Designing a nanobody against the nickel chaperone HypA

A glutamate on a helix near the N terminus marks this site on HypA, an archaeal metallochaperone involved in hydrogenase maturation. Small hydrophobic residues follow it along the helix, with arginines and a tyrosine in nearby loops. All structures and outcomes here are computed, with effects derived by comparing predicted interfaces rather than by measurement.

The target sequence is MAYRVPTDEILVASIAAAIRDMEMIGSQRQFTDLVRDELHHIDPKYGITEERVRRVAINAGLVRVDVKTRDTGEILDITMCPVCSSRLKQIRGETIYRKVATIAKECPICSFSMRATRLVPVRYTFYNAYPRRPISKRDEQRTL

The starting nanobody is EVQLVESGGGLVQAGGSLRLSCVASGIGADLYAMAWYRQPPGNERDWVATIVGNYIGYADSVKGRFTVSRDNAKNTLYLQMNSLEPEDTATYYCWDYLKRIWGQGTLVTVSS

This is the structural model for those sequences.
Amino acid sequence: MAYRVPTDEILVASIAAAIRDMEMIGSQRQFTDLVRDELHHIDPKYGITEERVRRVAINAGLVRVDVKTRDTGEILDITMCPVCSSRLKQIRGETIYRKVATIAKECPICSFSMRATRLVPVRYTFYNAYPRRPISKRDEQRTL
Amino acid sequence: EVQLVESGGGLVQAGGSLRLSCVASGIGADLYAMAWYRQPPGNERDWVATIVGNYIGYADSVKGRFTVSRDNAKNTLYLQMNSLEPEDTATYYCWDYLKRIWGQGTLVTVSS
């Protein structure tokens, strides 16, 4: 059986439905499963990927994403700019683990730059950007 | 329970216009995330338009000719269909993404 691909418009609506009553979702798998369930109420042949759900939800402004990363520790160990042979400047800063380290190398003469170590995503947390407001009572305005 | 009831269908000449209505009723009815679909005779149900809050999108085949709108005070979703073509002949359904319900449909026939 061939899977159908939903349009972005159908997917936006299904994402909105999936998160309507939620403040956050701490797993790509859970997020995608919830959206797939919504899509399957329309057509059980719909297929969807985690990447597409994440990308469309972010681009449509339906979620804000917090990304936890891991420092790989892989260091590009060069001291001279490969473009102009000037000595690279080390940029020091706080890593995501709250340690001060070299986080980038930049050429002071040209625009060449590199990171000192590579970071990779390990976890996504999705926050509903516009949670549905509860039905609220309107205060009666005083009659004049 | 929430119900969706479409109306406004009928027979129209090519080039003509129709406005479809979808009235939502029942406790908890709202129109936050809605769609129009259509099913041509003997064919699968096709997506026409989606409205989610202020986000609106259309199928390529109807862009520029169809306009979706809603009136929250009347709990009514509208589909304004202009420049109708024989290919627009179908039963038109509204869909509520949040409540996961279909309306009963309204038939539109466009004659040449």

Numbering runs sequentially along each chain, without an antibody scheme. Every swap is made in the binder, and each round is compared with the template, the best design so far.

In the starting design, CDR1 residue I27 has no steady contact, while CDR2 residue Y55 rests on the target's E9 (that glutamate) and V12. Is I27V/Y55W predicted to gain affinity? Yes, by a large margin, and it becomes the template. The pose shifts, and W55 covers the target's D8 and A60 as well, while the binder's Y32 reaches target Y130. V27 touches nothing steadily, so the broader ring is the likelier cause.

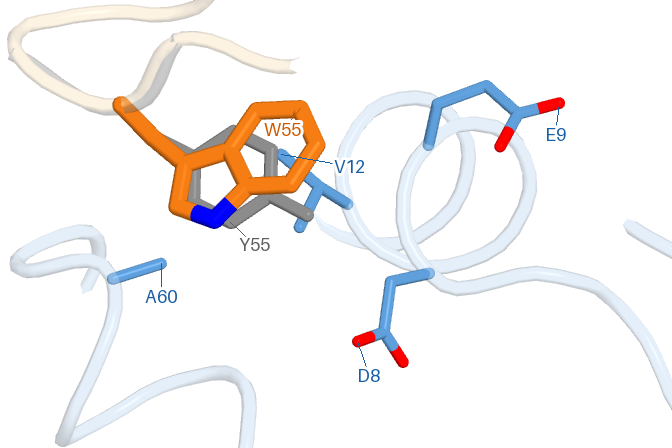
Y55W near target D8, E9, V12 and A60, with the old binder laid onto the new pose, the old side chain gray, the new one orange and target residues blue. Only one of the repeated predictions is pictured each time, with dashes for its possible hydrogen bonds; the text goes by what most predictions agree on, which may be fewer bonds.

W55 now spans the target's D8, E9, V12 and A60. Will W55Y let the binder engage more strongly in the model? No, far less strongly. The pose shifts, and tyrosine covers only E9 and V12. Because V27 stays, this round isolates tryptophan as the source of the earlier gain, probably through its larger surface.

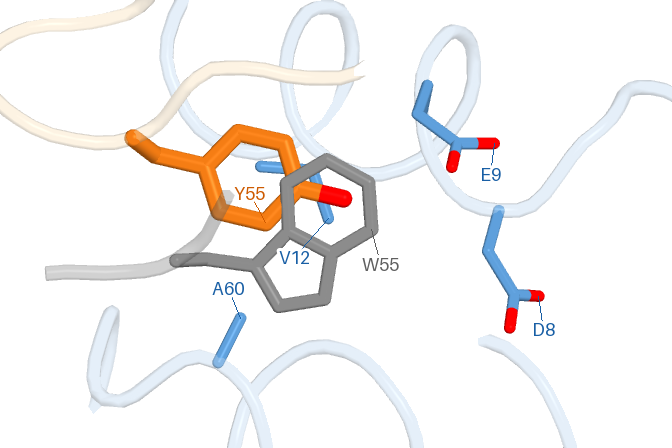
W55Y beside target D8, E9, V12 and A60.

G57 in CDR2 has no steady contact. Does G57K improve complementarity? Yes, predicted binding improves, and the swap joins the template. Lysine forms a salt bridge with the target's E9, plausibly supplying a countercharge that glycine cannot. The binder's N54 also gains a hydrogen bond to target Y130.

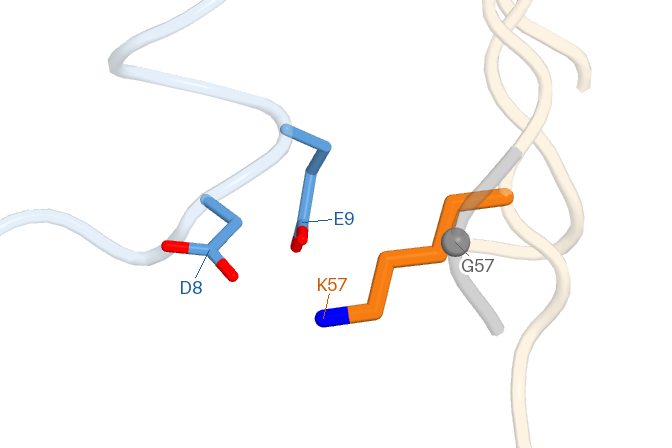
G57K beside target D8 and E9.

D30 in CDR1 forms salt bridges with the target's R20 and R132. Should D30N be considered a gain-of-binding variant? No, it is predicted to be neutral and is not kept. Both bridges vanish, while the binder's L98 gains a backbone hydrogen bond to R20. Exposed charge pairs may earn little because water competes for them.

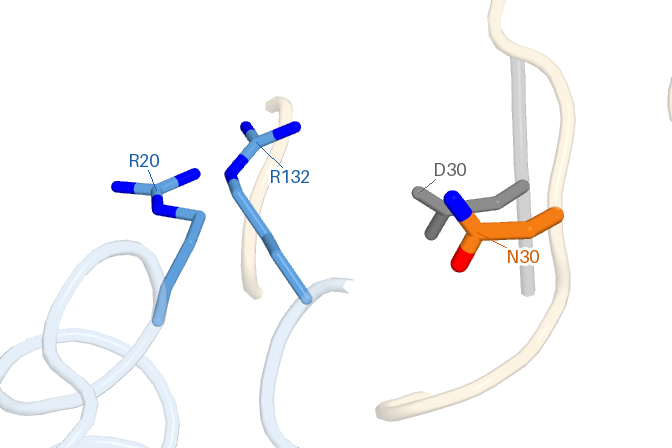
D30N beside target R20 and R132.

L98 in CDR3 lies against the target's A17 and R20. What affinity change is expected for L98M? None to speak of, so leucine stays. Methionine also reaches target A16, but seems to be simply another greasy side chain doing the same job.

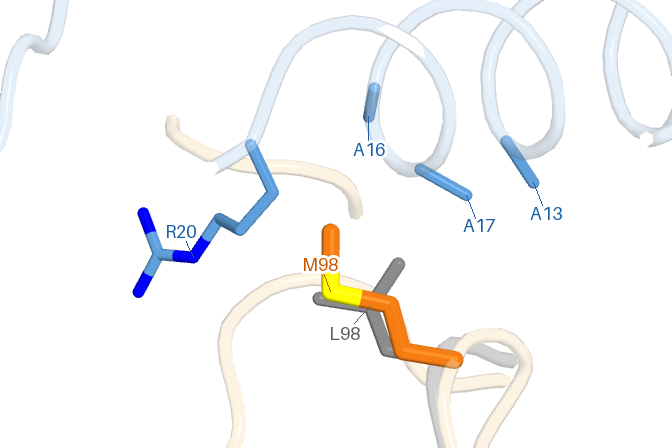
L98M beside target A13, A16, A17 and R20.

Y32 in CDR1 nestles against the target's A16, R20 and Y130, and K57 pairs with E9. Is Y32S/K57E predicted to bind more tightly or more loosely than the template? Far more loosely, with no reliable pose. Serine probably leaves a gap and glutamate may repel E9, but their effects cannot be separated.

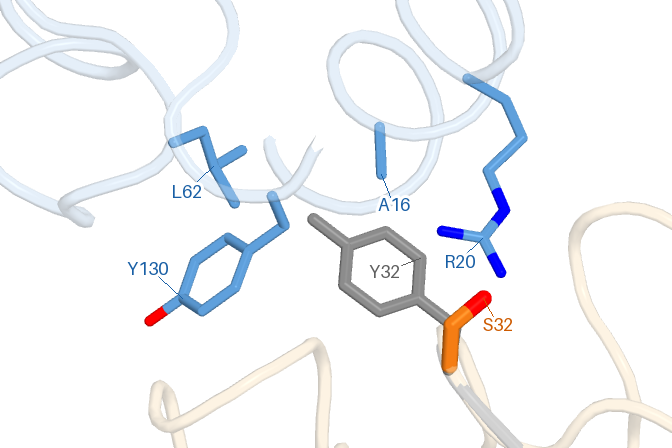
Y32S near target A16, R20, L62 and Y130, with the variant laid onto the earlier design's pose.

V27 has no steady contact, K57 bridges to the target's E9, and Y97 in CDR3 covers target A13. Is V27Q/K57R/Y97H predicted to gain affinity? No, affinity is about unchanged, and the template stands. Neither Q27 nor R57 holds a steady contact, while H97 keeps A13, reaches target I42 and hydrogen-bonds to target S14. Gains and losses may cancel.

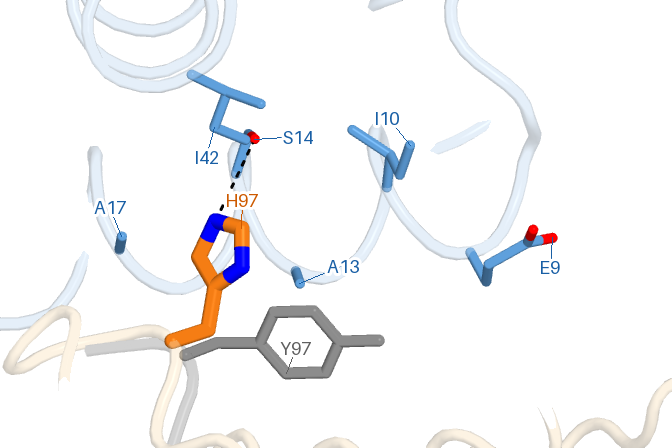
Y97H beside target A13, S14, A17 and I42.

D30 pairs with the target's R20 and R132, and K57 with E9, while R100 in CDR3 forms a salt bridge with target E38 and both stacks against and hydrogen-bonds to H41. Will D30L/K57R/R100M make the modelled binder engage more strongly? No, far less strongly. None of the new residues keeps a steady contact. Since D30N and a variant carrying K57R were tolerated, R100M is a suspect, though losing these salt bridges together could also explain it.

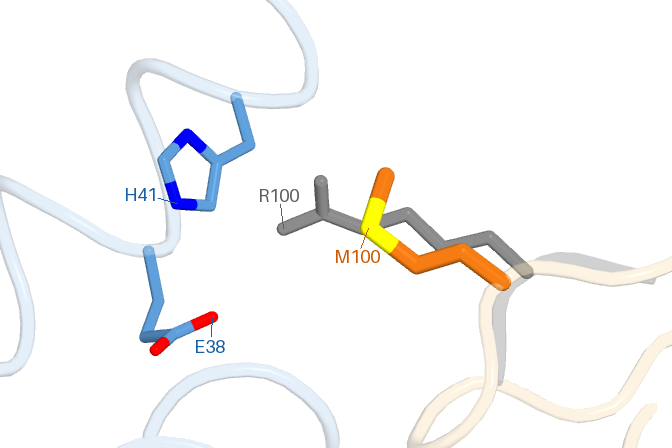
R100M beside target E38 and H41.

D30 still bridges to the target's R20 and R132, and W55 covers D8, E9, V12 and A60. Does D30N/W55Y improve complementarity? No, predicted binding worsens sharply. N30 only grazes R20, and Y55 keeps just V12 and A60. The single swaps point to the loss of tryptophan, for which K57 apparently cannot compensate.

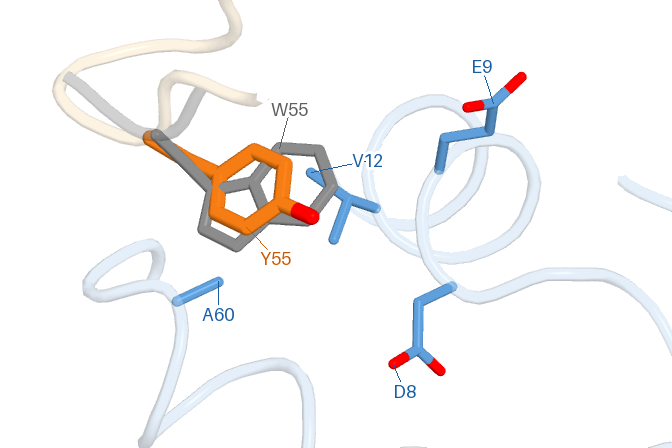
W55Y beside target D8, E9, V12 and A60.

Y32 contacts the target's A16, R20 and Y130, Y97 covers A13, and L98 meets A17 and R20. Should Y32Q/Y97N/L98T be considered a gain-of-binding variant? No, it is predicted to lose heavily, and no dependable pose emerges. Making all these side chains smaller and more polar probably strips away the hydrophobic surface that fits this part of the target.

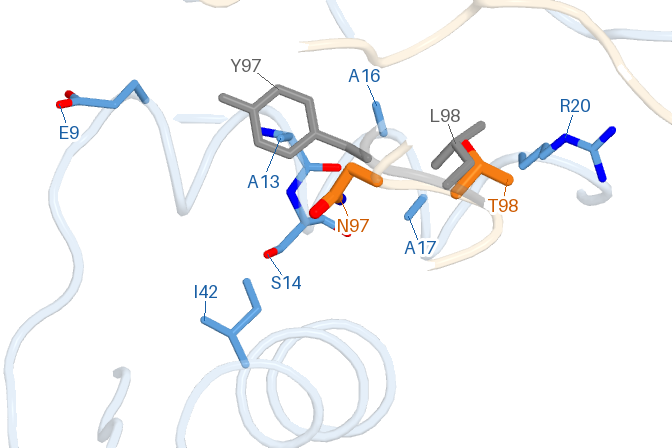
Y97N/L98T beside target A13, A16, A17 and R20.

G26 in CDR1 has no steady contact, Y32 sits on the target's A16, R20 and Y130, and R100 holds E38 and H41. What affinity change is expected for G26S/Y32R/R100Y? A large decrease. S26 stays out of contact, R32 merely brushes target R20, N128 and Y130, and Y100 hardly reaches E38 or H41. Placing a positive charge near R20 and losing the bridge to E38 may both hurt.

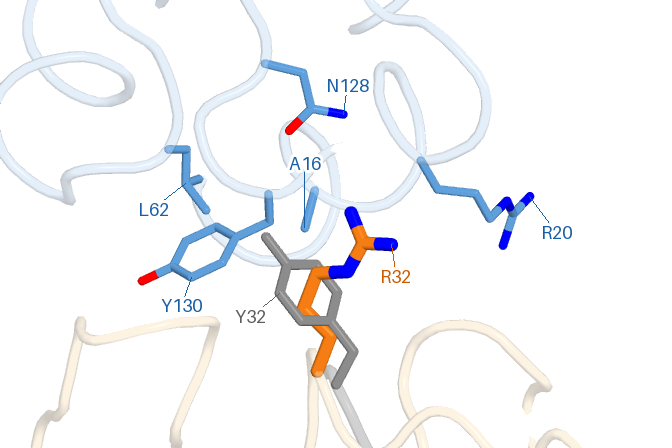
Y32R beside target R20, N128 and Y130.

The template's Y32 lies against target A16, R20 and Y130, and its Y97 against A13. Is Y32V/Y97F a tighter or a looser binder in the prediction? Far looser, and the model cannot place it with confidence. Valine may be too short to fill the space, although the hydroxyl lost at position 97 could matter too.

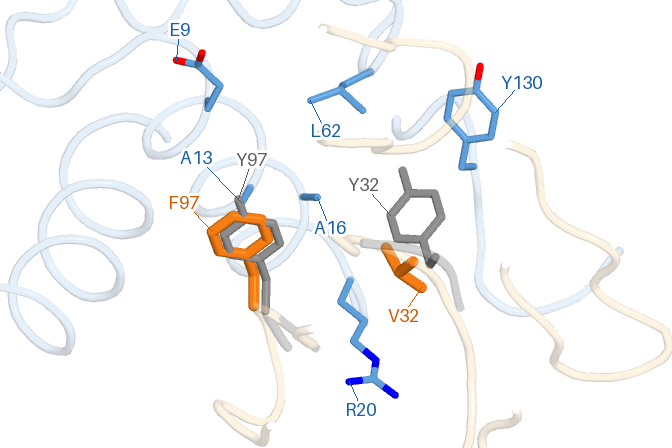
Y32V/Y97F beside target A13, A16, R20 and Y130.

With Y32 on the target's A16, R20 and Y130, and K57 paired with E9, is Y32K/K57Y predicted to gain affinity? No, it reduces affinity greatly and leaves the pose uncertain. Lysine near the target's arginines may be repelled, and tyrosine cannot form the salt bridge to E9.

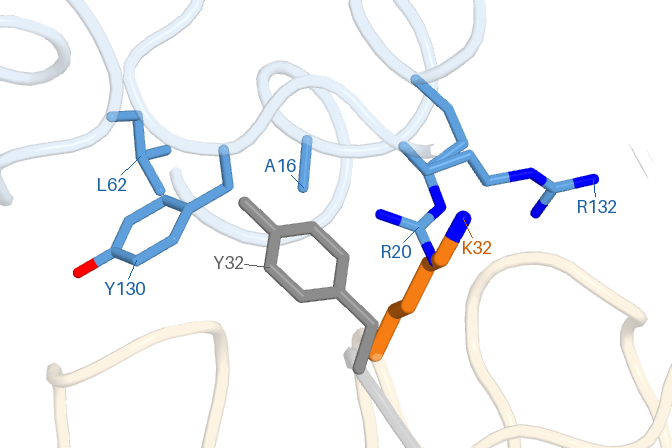
Y32K near target R20, Y130 and R132, with the variant laid onto the earlier design's pose.

V27 lacks a steady contact, Y32 touches the target's A16, R20 and Y130, and L98 touches A17 and R20. Will V27I/Y32L/L98V let the binder engage more strongly? Yes, stronger binding is predicted, and this becomes the template. I27 reaches target T143, L32 keeps R20 and Y130, and V98 keeps A17 and R20. The binder's V52 also meets target L62, and the bond from N54 to Y130 now involves backbone. Compact hydrophobic side chains may let the loops settle better, but no single swap can claim the credit.

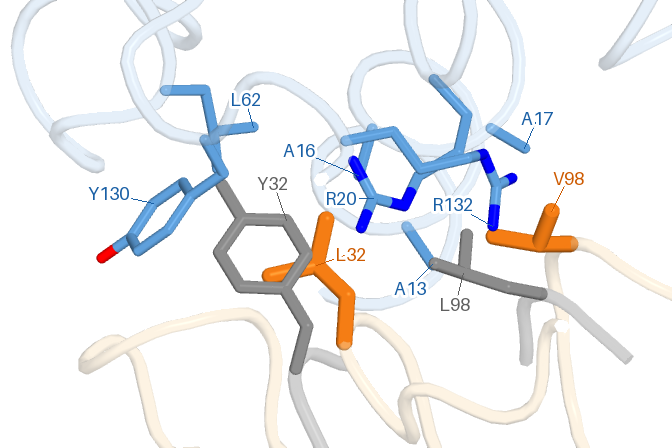
Y32L/L98V beside target A17, R20, L62 and Y130.

L32 rests on the target's R20 and Y130, V98 on A17 and R20, and R100 holds E38 and H41. Does L32D/V98W/R100K improve complementarity? No, modelled binding becomes much worse. The pose shifts, with D32 forming a salt bridge to target R133 and a backbone hydrogen bond to Y130. W98 adds target A16 and a hydrogen bond to the A13 backbone, while K100 only leans on H41. These new contacts seem not to repay the lost packing at position 32 and the lost bridges to E38 and, from D30, to R132.

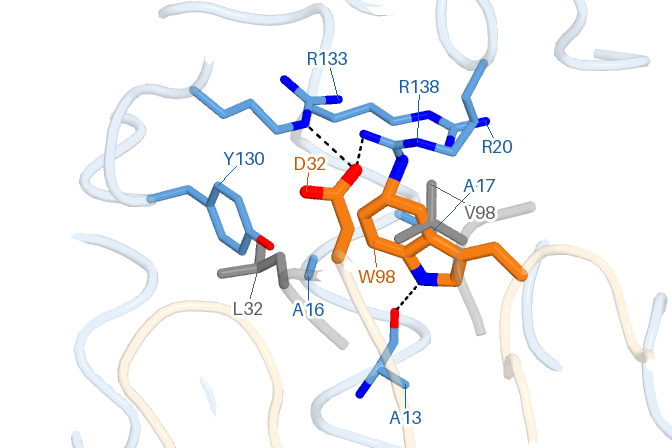
L32D/V98W beside target A13, R20, Y130 and R133.

L32 sits between the target's R20 and Y130. Should L32W be considered a gain-of-binding variant? No, it is predicted to lose binding, so leucine stays. Tryptophan keeps Y130 but gives up R20, suggesting that it is too bulky to sit well against both.

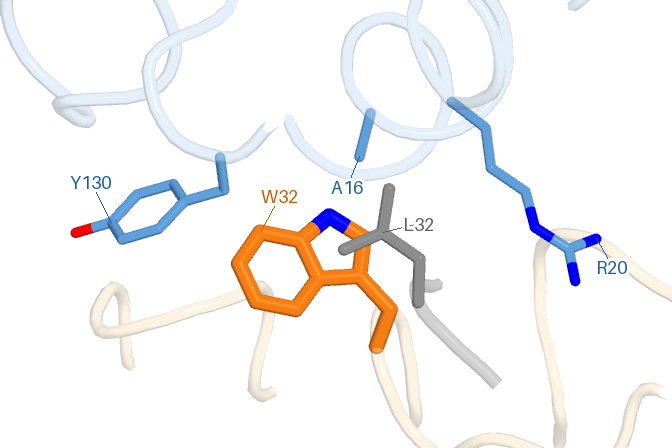
L32W beside target A16, R20 and Y130.

The best design overall carries Y32L/Y55W/G57K/L98V, with I27 restored. Its interface is modelled with confidence, and it is predicted to bind far better than the start.

Its sequence is EVQLVESGGGLVQAGGSLRLSCVASGIGADLLAMAWYRQPPGNERDWVATIVGNWIKYADSVKGRFTVSRDNAKNTLYLQMNSLEPEDTATYYCWDYVKRIWGQGTLVTVSS

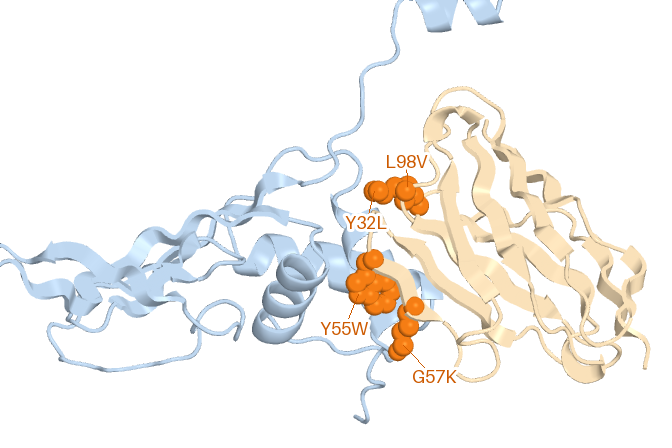
The final complex, with the target pale blue, the binder pale orange and side chains that differ from the start shown as orange spheres.

The predictions favor a binder with tryptophan at position 55, spread over the target's D8, E9, V12 and A60, and lysine at 57 to pair with E9. At 32 they favor leucine or tyrosine against target R20 and Y130. Tryptophan fares worse there, as does every variant with a small or polar replacement, though those all carry other swaps. Position 98 accepts leucine, methionine or valine over target A17 and R20, and tyrosine or histidine at 97 can cover A13. Arginine at 100, facing target E38 and H41, looks worth keeping, although it is never changed alone, whereas the charge at 30 appears dispensable. The changes to avoid are shrinking the ring at 55, putting charge at 32 and making the hydrophobic contacts polar.